Mutations in an antibody Fv against a Bacillales FCP1 homology domain-containing protein

The target, an FCP1 homology domain-containing protein from Bacillales: MKLIFLDIDGVLVTSNSLIPSDKYFGHTFDPNCVRKFIEILTATKAKIVISSSWREGRTLTQLQSIFRANGLEDCVIGVTPSFNDETIRGIEIQTYLDAFDDLEGFVIIDDEEEMGELEPFLVVTDFRTGITESVKDDVINRLMMNKQ

The starting Fv, with heavy chain (HC) and light chain (LC) each numbered sequentially: VH: DVQLQESGPSLVKPSQTLSLTCSVTGDSITRSDWSWIRKFPGNRLEYMGYVSYSGIASYNPSLKSRISITRDTSKNQYYLDLNSVTTEDTATYYCANKGLRYWGQGTLVTVSA VL: DIVLTQSPATLSVTPGNSVSLSCRASQSIENLLHWYQQKSHESPRLLIKFAYIQNSGIPSRFSGSGSGTDFTLSINSVETEDFGMYFCQQIYSINPTFGGGTKLEIK

Structure prediction before any mutation:
Amino acid sequence: MKLIFLDIDGVLVTSNSLIPSDKYFGHTFDPNCVRKFIEILTATKAKIVISSSWREGRTLTQLQSIFRANGLEDCVIGVTPSFNDETIRGIEIQTYLDAFDDLEGFVIIDDEEEMGELEPFLVVTDFRTGITESVKDDVINRLMMNKQ
Amino acid sequence: DVQLQESGPSLVKPSQTLSLTCSVTGDSITRSDWSWIRKFPGNRLEYMGYVSYSGIASYNPSLKSRISITRDTSKNQYYLDLNSVTTEDTATYYCANKGLRYWGQGTLVTVSA
Amino acid sequence: DIVLTQSPATLSVTPGNSVSLSCRASQSIENLLHWYQQKSHESPRLLIKFAYIQNSGIPSRFSGSGSGTDFTLSINSVETEDFGMYFCQQIYSINPTFGGGTKLEIK
Repeated sequence: MKLIFLDIDGVLVTSNSLIPSDKYFGHTFDPNCVRKFIEILTATKAKIVISSSWREGRTLTQLQSIFRANGLEDCVIGVTPSFNDETIRGIEIQTYLDAFDDLEGFVIIDDEEEMGELEPFLVVTDFRTGITESVKDDVINRLMMNKQ
Repeated sequence: DVQLQESGPSLVKPSQTLSLTCSVTGDSITRSDWSWIRKFPGNRLEYMGYVSYSGIASYNPSLKSRISITRDTSKNQYYLDLNSVTTEDTATYYCANKGLRYWGQGTLVTVSA
Repeated sequence: DIVLTQSPATLSVTPGNSVSLSCRASQSIENLLHWYQQKSHESPRLLIKFAYIQNSGIPSRFSGSGSGTDFTLSINSVETEDFGMYFCQQIYSINPTFGGGTKLEIK
């Protein structure tokens, strides 16, 4: 199994495409980012674990419905734990990873850089553009080369 | 394969410090987080705390005034110190990785006069 | 702390029959719950992670379901090797807690 630990703001929701949803409280995903993310999922068969603040106050079923509303079906399998404001996101992600001993690979897609020891696995996005062509290529390369 | 082995005394007197060692083979302790868990008579499990890959410890709040988890990377070992024990600290003590996928075999520690 | 209540405390079953073990959380923990098996004189073994993901190498007769506060471990067609203790554990909080366990024994 391959995993993507996914932020949403600055990754799928960009400052260049701030359009409110009519289906849930929040913004729609940027269509340019969604197309590139579909290419990632098609190429890698990776599953998504939500690390975003969007997981706060929402159930996994609600997050899955939000992704479906944006054309991303059957890809979200879980959320990282949400500890407290003093806990860096890398610790929450590592807590999720601790349950696996044979993971084929993982990446983190986030516009924030503070991941502690997980920084080597981070693909950093620009908040304005999110998942670009270069981000897509980097994510695919990392997930497909870690098989070796 | 990662293997963990607990060692230390099986009998400790009340008010003393319970000290245990976990020896890890098959991987470096600097590559993971490592925990202590105990199982009381009656099968209740309690997570005691862990030491991170970088040497920072996190403790169960109910124990934090009495517990210390440390490591020695040159020996590939990590340690439990539990101060001021009472008979209620009698349990089987396990070392394990933080994800609880690899466990030692456990060591029974009895606290009695 | 998050309290996990497991029921029943003891479950007697004839091999070949199916069983369900319950774990209830004192607050919503999403799907951040693991199931462990501990056979006599063995260390605990992770069975199901994140409520429903089967751990590598675990027989397909073990499955998990639930989210929020109510969780179930199902064992389809119990085998003689399955007897022992079963524990749930939450990883929702930074201080993970365990349920009190269910003993699965031969009827």

All structures and binding effects here were computed rather than measured, and may be mistaken.

The first step, LC Y92→N in CDR-L3, produced tighter predicted binding than the starting design. The tyrosine had only grazed target P81 and F83, whereas the asparagine formed a hydrogen bond to the backbone of target S82. A short amide probably suited this loop because it could meet the main chain at close range. The variant became the running best.

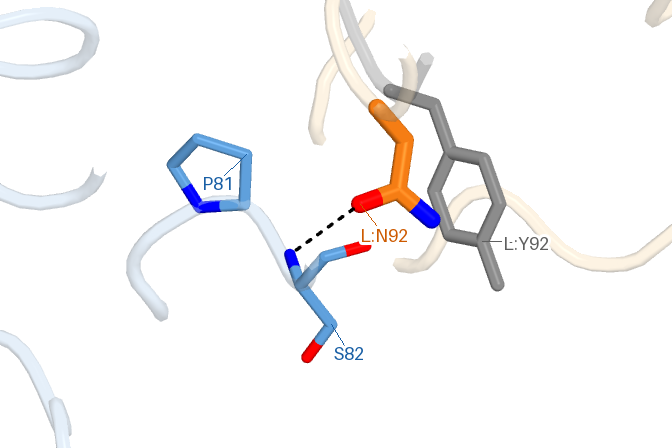
LC Y92→N beside target P81 and S82, with the old side chain gray, the new one orange and target residues blue. These views use one predicted model apiece and draw its polar contacts as dashes; the text goes by what most predictions agree on, which may be fewer bonds.

LC S56→E in CDR-L2 brought no predicted departure from the running best. The serine had hydrogen-bonded to target D102, while the glutamate, an unlikely partner for another acid, found no lasting contact. The bond therefore seemed to contribute little. Serine was retained.

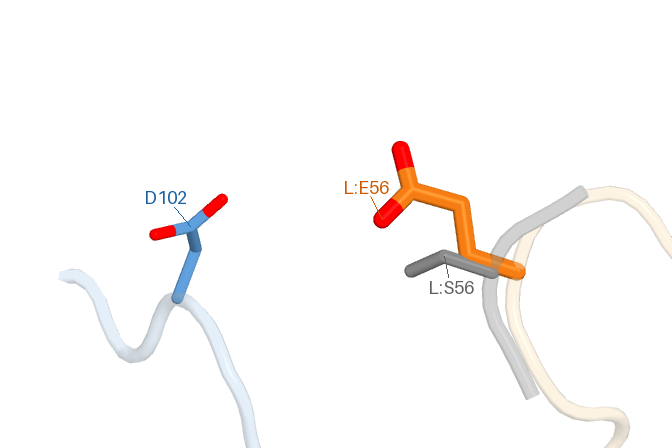
LC S56→E near target D102.

The HC K98→Y/LC F50→D variant was predicted to be a far worse binder than the running best. The CDR-H3 lysine had made a hydrogen bond to target T95 and a salt bridge to target D98, and the CDR-L2 phenylalanine had rested against target Y96, A99 and F100. The variant could not be placed reliably, so its contacts were unknown. Removing a positive charge near an acid and putting a carboxylate against a hydrophobic patch were both plausible causes. Neither mutation was kept.

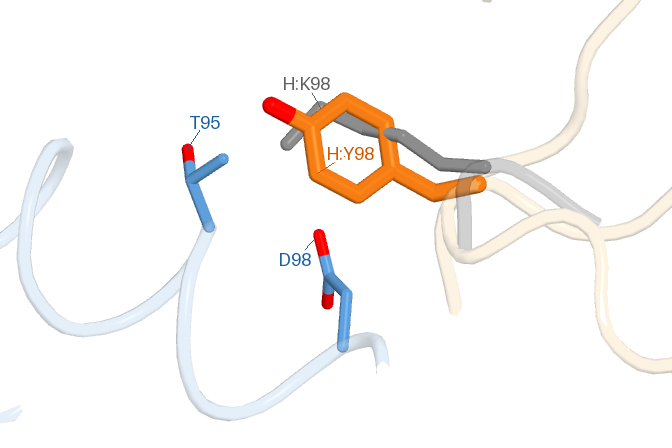
HC K98→Y near target T95 and D98, with the variant laid onto the earlier design's pose.

The LC I91→A variant showed essentially unchanged binding in the model. This CDR-L3 isoleucine had lightly brushed target P81, F83 and T95, and alanine brushed only P81. The extra bulk apparently did little at the interface, and the running best stayed as it was.

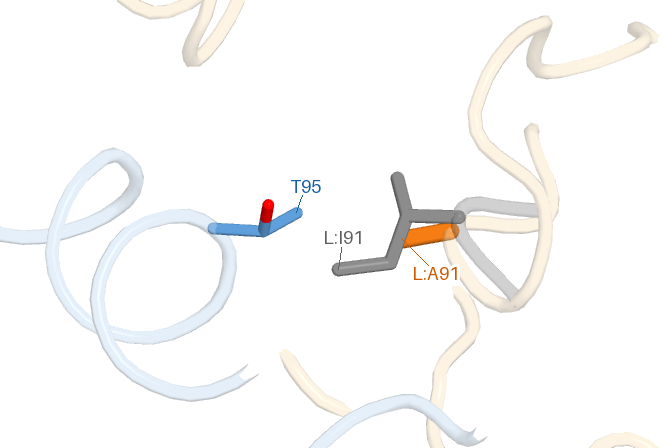
LC I91→A near target T95.

As predicted, binding with HC K98→R/LC F50→L would be much weaker, although both substitutions were conservative. Arginine kept the bonds to target T95 and D98, and leucine still lay against target Y96, A99 and F100. LC N92 even gained packing on target P81. However, HC R101 lost its hydrogen bond to the target D98 backbone and its packing on A99, and LC K49 lost its packing on target F100. The altered shapes may have unsettled these neighbors, but the blame could not be divided. The pair was dropped.

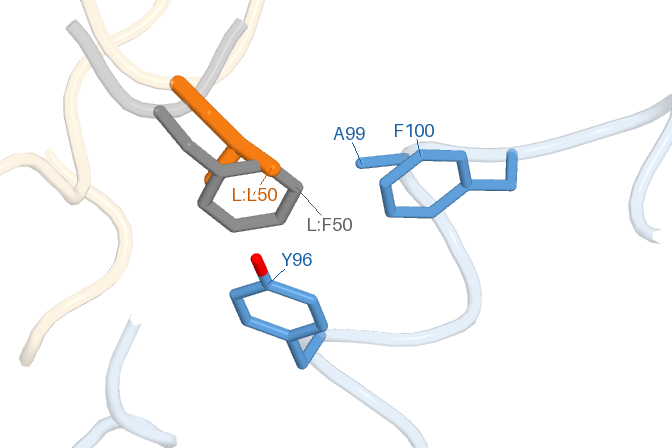
LC F50→L against target Y96, A99 and F100.

LC E30→Q in CDR-L1 produced tighter modelled binding than the running best. The glutamate had simply packed against target V79. Glutamine kept that contact and added hydrogen bonds to the backbone of target R55, R58 and L60. Its amide can donate hydrogen bonds to backbone carbonyls, which a carboxylate cannot, and this probably explained the gain. A like-charge approach between HC D33 and target D98 also disappeared. The running best now carried LC Q30 and N92.

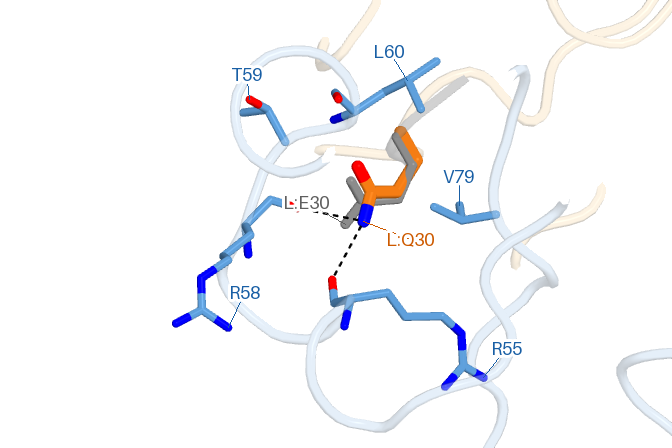
LC E30→Q among target R55, R58, T59, L60 and V79.

For HC K98→N/HC Y102→A, both in CDR-H3, the prediction was a decline from the running best. Asparagine hardly reached target D98, so the salt bridge was gone, and alanine gave up the tyrosine's hydrogen bond to target D101. HC D33 again sat near target D98, and HC Y53 lost a hydrogen bond to target E117. The heavy chain seemed to have lost much of its hold on these acids, and the pair was discarded.

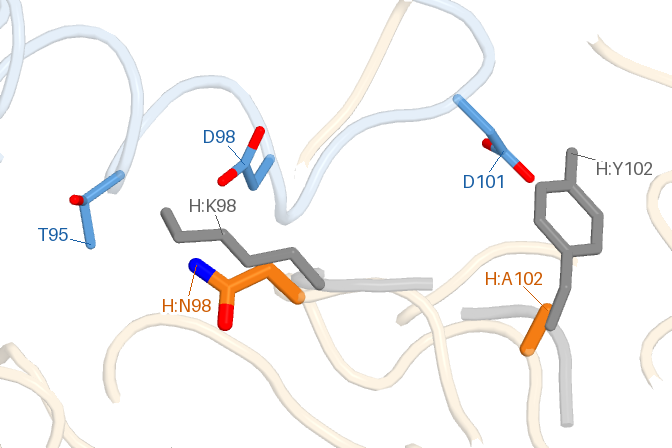
HC K98→N/HC Y102→A near target T95, D98 and D101.

The HC Y102→D/LC I94→L variant was computed to be about as good a binder as the running best. Aspartate lost the hydrogen bond to target D101, leucine packed on target F83 as isoleucine had in CDR-L3, and LC N31 gained a hydrogen bond to the target I77 backbone. Unless that gain masked a loss, the bond from HC Y102 was dispensable, which made the lysine the likelier cause of the previous decline. Neither mutation was carried forward.

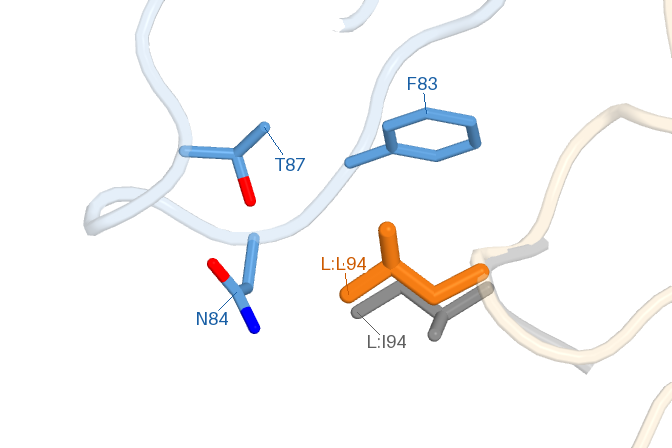
LC I94→L near target F83, N84 and T87.

The HC R101→K/LC F50→L variant showed poorer predicted binding. In CDR-H3, lysine preserved the salt bridge and packing with target D101 but lacked the arginine's packing on target A99 and F100. Leucine touched the same target residues as phenylalanine, yet LC K49 again lost target F100. HC Y102 also lost its bond to target D101, while LC L32 shifted from target T80 to Y96 and LC I53 reached target F100. A second setback involving leucine suggested that the aromatic ring mattered, though it was never changed alone. The pair was set aside.

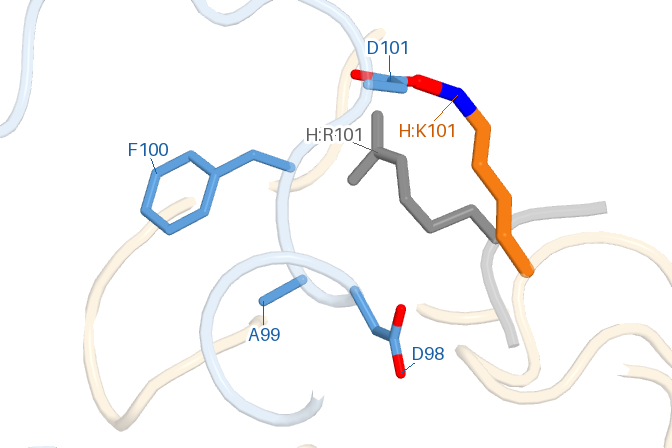
HC R101→K beside target D98, A99, F100 and D101.

According to the prediction, LC S93→T/LC I94→Q would make binding no different to speak of. Threonine skimmed target F83 as serine had, and glutamine packed on that ring in place of isoleucine, so this contact did not seem to require a purely hydrophobic partner. LC N92 lost its hydrogen bond to target S82 without evident cost, a hint that the bond might not fully explain the first step's gain. The running best was unchanged.

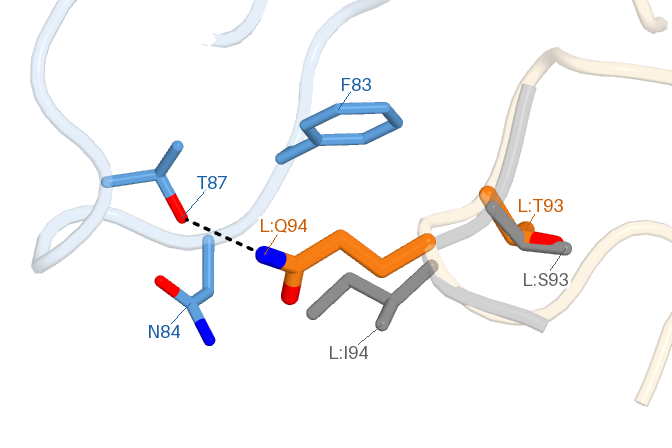
LC S93→T/LC I94→Q near target F83, N84 and T87.

LC L32→F in CDR-L1 produced far looser predicted binding than the running best. Phenylalanine packed on target V79, T80 and P81 just as leucine had, but LC Q30 lost its hydrogen bonds to the backbone of target R55 and R58. On the heavy chain, D33 came close to the like charges of target D98 and E117, and S52 replaced Y53 as the hydrogen-bond partner of target E117. The larger ring probably displaced the Fv from a snug fit, so leucine stayed.

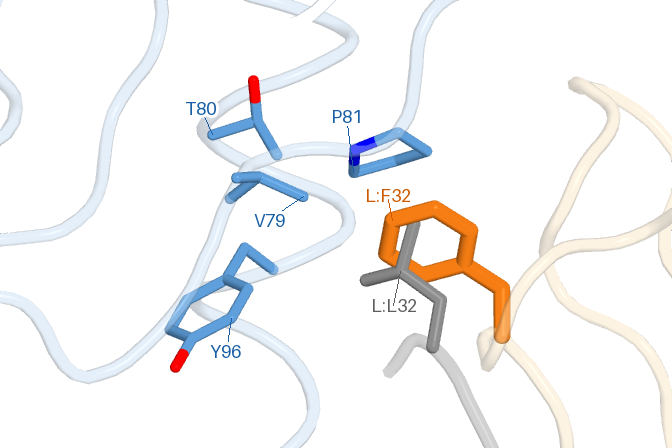
LC L32→F against target V79, T80, P81 and Y96.

LC I91→E gave a steep predicted decline from the running best. The isoleucine's light contacts with target P81, F83 and T95 gave way to a complex with no dependable arrangement. Since alanine had been tolerated, lost packing was an unlikely explanation. More plausibly, the site could not accommodate a charged side chain shielded from water. The mutation was rejected.

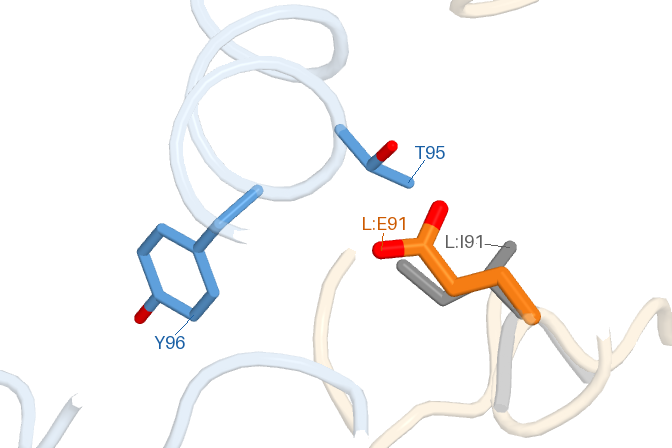
LC I91→E near target T95 and Y96.

The HC Y102→H variant was expected to bind about as well as the running best. Histidine, another ring able to donate a hydrogen bond, took over the tyrosine's bond to target D101. This fitted the earlier sign that the position was permissive, and tyrosine remained.

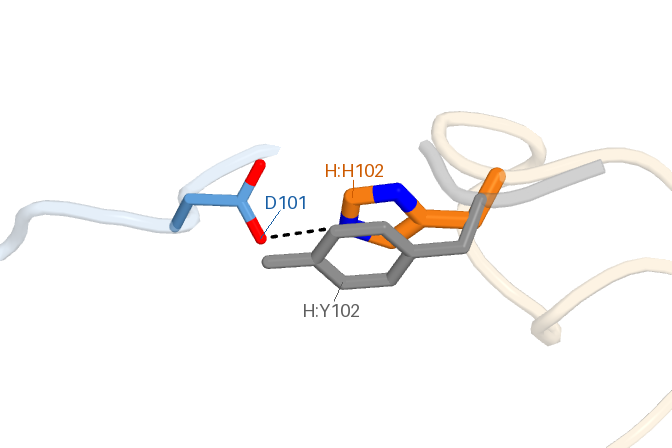
HC Y102→H beside target D101.

The HC K98→F/LC S56→M variant showed much poorer modelled binding. Phenylalanine lay against target T95 but could not replace the salt bridge to target D98, and methionine exchanged the serine's hydrogen bond for packing on target D102. Because that hydrogen bond had been lost harmlessly before, the missing lysine was the stronger suspect, though methionine was not tested alone. Both mutations were dropped.

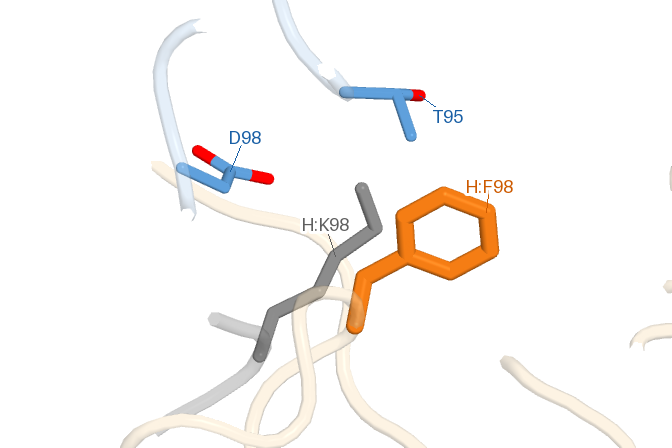
HC K98→F near target T95 and D98.

On this model, LC H34→Y/LC Y52→I would make binding weaker. In CDR-L1, the histidine had made only a glancing contact with target A99, and the new tyrosine added an equally faint one with T95. In CDR-L2, isoleucine lost the hydrogen bond to the target I77 backbone and gained nothing steady. HC R101 lost its packing on target F100, and LC L32 moved from target T80 to Y96. Crowding by the bulkier residue at LC 34 was one possible cause, but the effects could not be separated. The pair was not adopted.

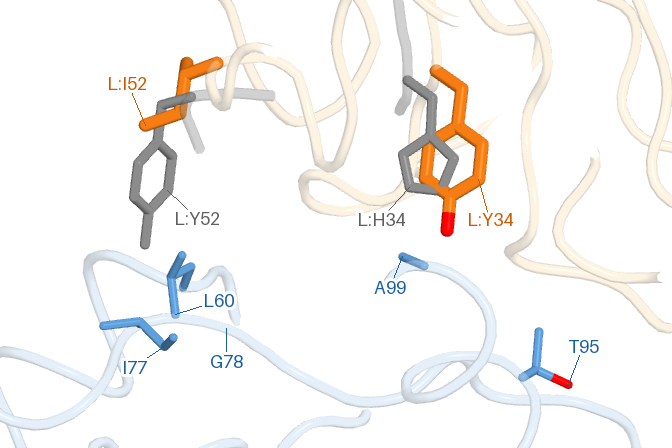
LC H34→Y/LC Y52→I with target L60, I77, G78, T95 and A99.

HC R101→Q/LC S93→P produced far looser computed binding than the running best. The arginine had packed along target A99, F100 and D101 and formed a salt bridge with D101, while the serine had only grazed target F83. No trustworthy placement emerged for the variant. Glutamine removed a charge, and proline may have distorted CDR-L3 next to LC N92, so either could have contributed. Neither was kept.

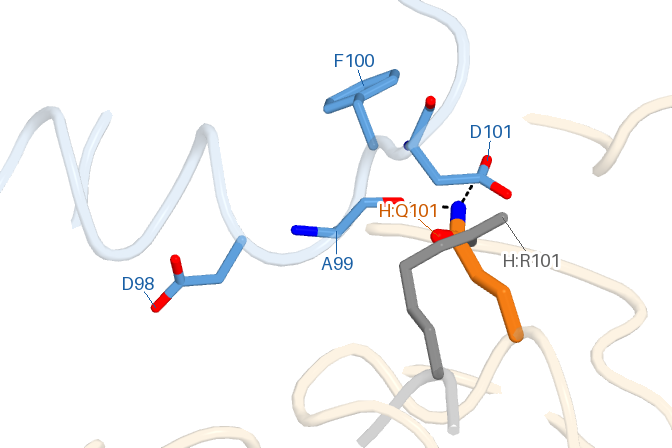
HC R101→Q near target D98, A99, F100 and D101.

For HC R101→N/LC Y52→S, the prediction was an improvement over the running best. Asparagine gave up the arginine's packing and its salt bridge to target D101, and instead hydrogen-bonded to the target A99 backbone. Serine lost the bond to the target I77 backbone and made no stable contact. HC K98 gained packing on target D98 and LC Q30 on target T59, although HC D33 again approached target D98. Smaller side chains may have let the Fv settle more closely, but the contacts did not clearly explain the gain, and neither mutation could be credited alone. Both were carried forward.

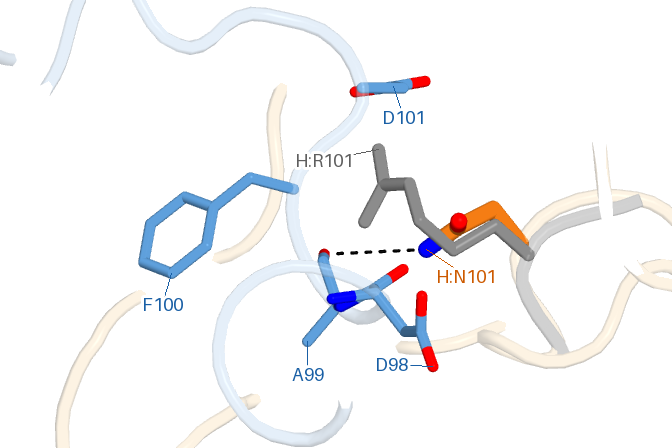
HC R101→N beside target D98, A99, F100 and D101.

The best design overall thus carried HC R101→N/LC E30→Q/LC Y52→S/LC Y92→N. It was predicted to bind far better than the start, with a confidently modelled interface.

Its sequence: VH: DVQLQESGPSLVKPSQTLSLTCSVTGDSITRSDWSWIRKFPGNRLEYMGYVSYSGIASYNPSLKSRISITRDTSKNQYYLDLNSVTTEDTATYYCANKGLNYWGQGTLVTVSA VL: DIVLTQSPATLSVTPGNSVSLSCRASQSIQNLLHWYQQKSHESPRLLIKFASIQNSGIPSRFSGSGSGTDFTLSINSVETEDFGMYFCQQINSINPTFGGGTKLEIK

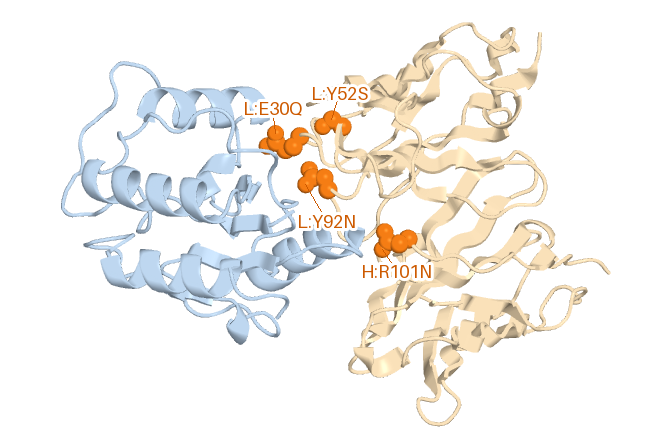
The whole final complex, with the target pale blue, the binder pale orange and side chains that differ from the start shown as orange spheres.

The predictions favored neutral amides facing the target's backbone: glutamine at LC 30 for target R55, R58 and L60, and asparagine at LC 92 for target S82. Asparagine at HC 101, bonded to target A99, was favored in combination with serine at LC 52. Around these, the predictions favored leucine at LC 32 against target V79 to P81, phenylalanine at LC 50 over target Y96, A99 and F100, and lysine at HC 98 opposite target D98. Every variant replacing either of the last two fared worse, though always with a second mutation present. LC 56, LC 94 and HC 102 were more forgiving, and neither the salt bridge to target D101 nor the bond from LC 52 appeared essential. The clearest things to avoid were a bulky ring at LC 32 and an acid at LC 91, with weaker evidence against tyrosine at LC 34 and proline at LC 93.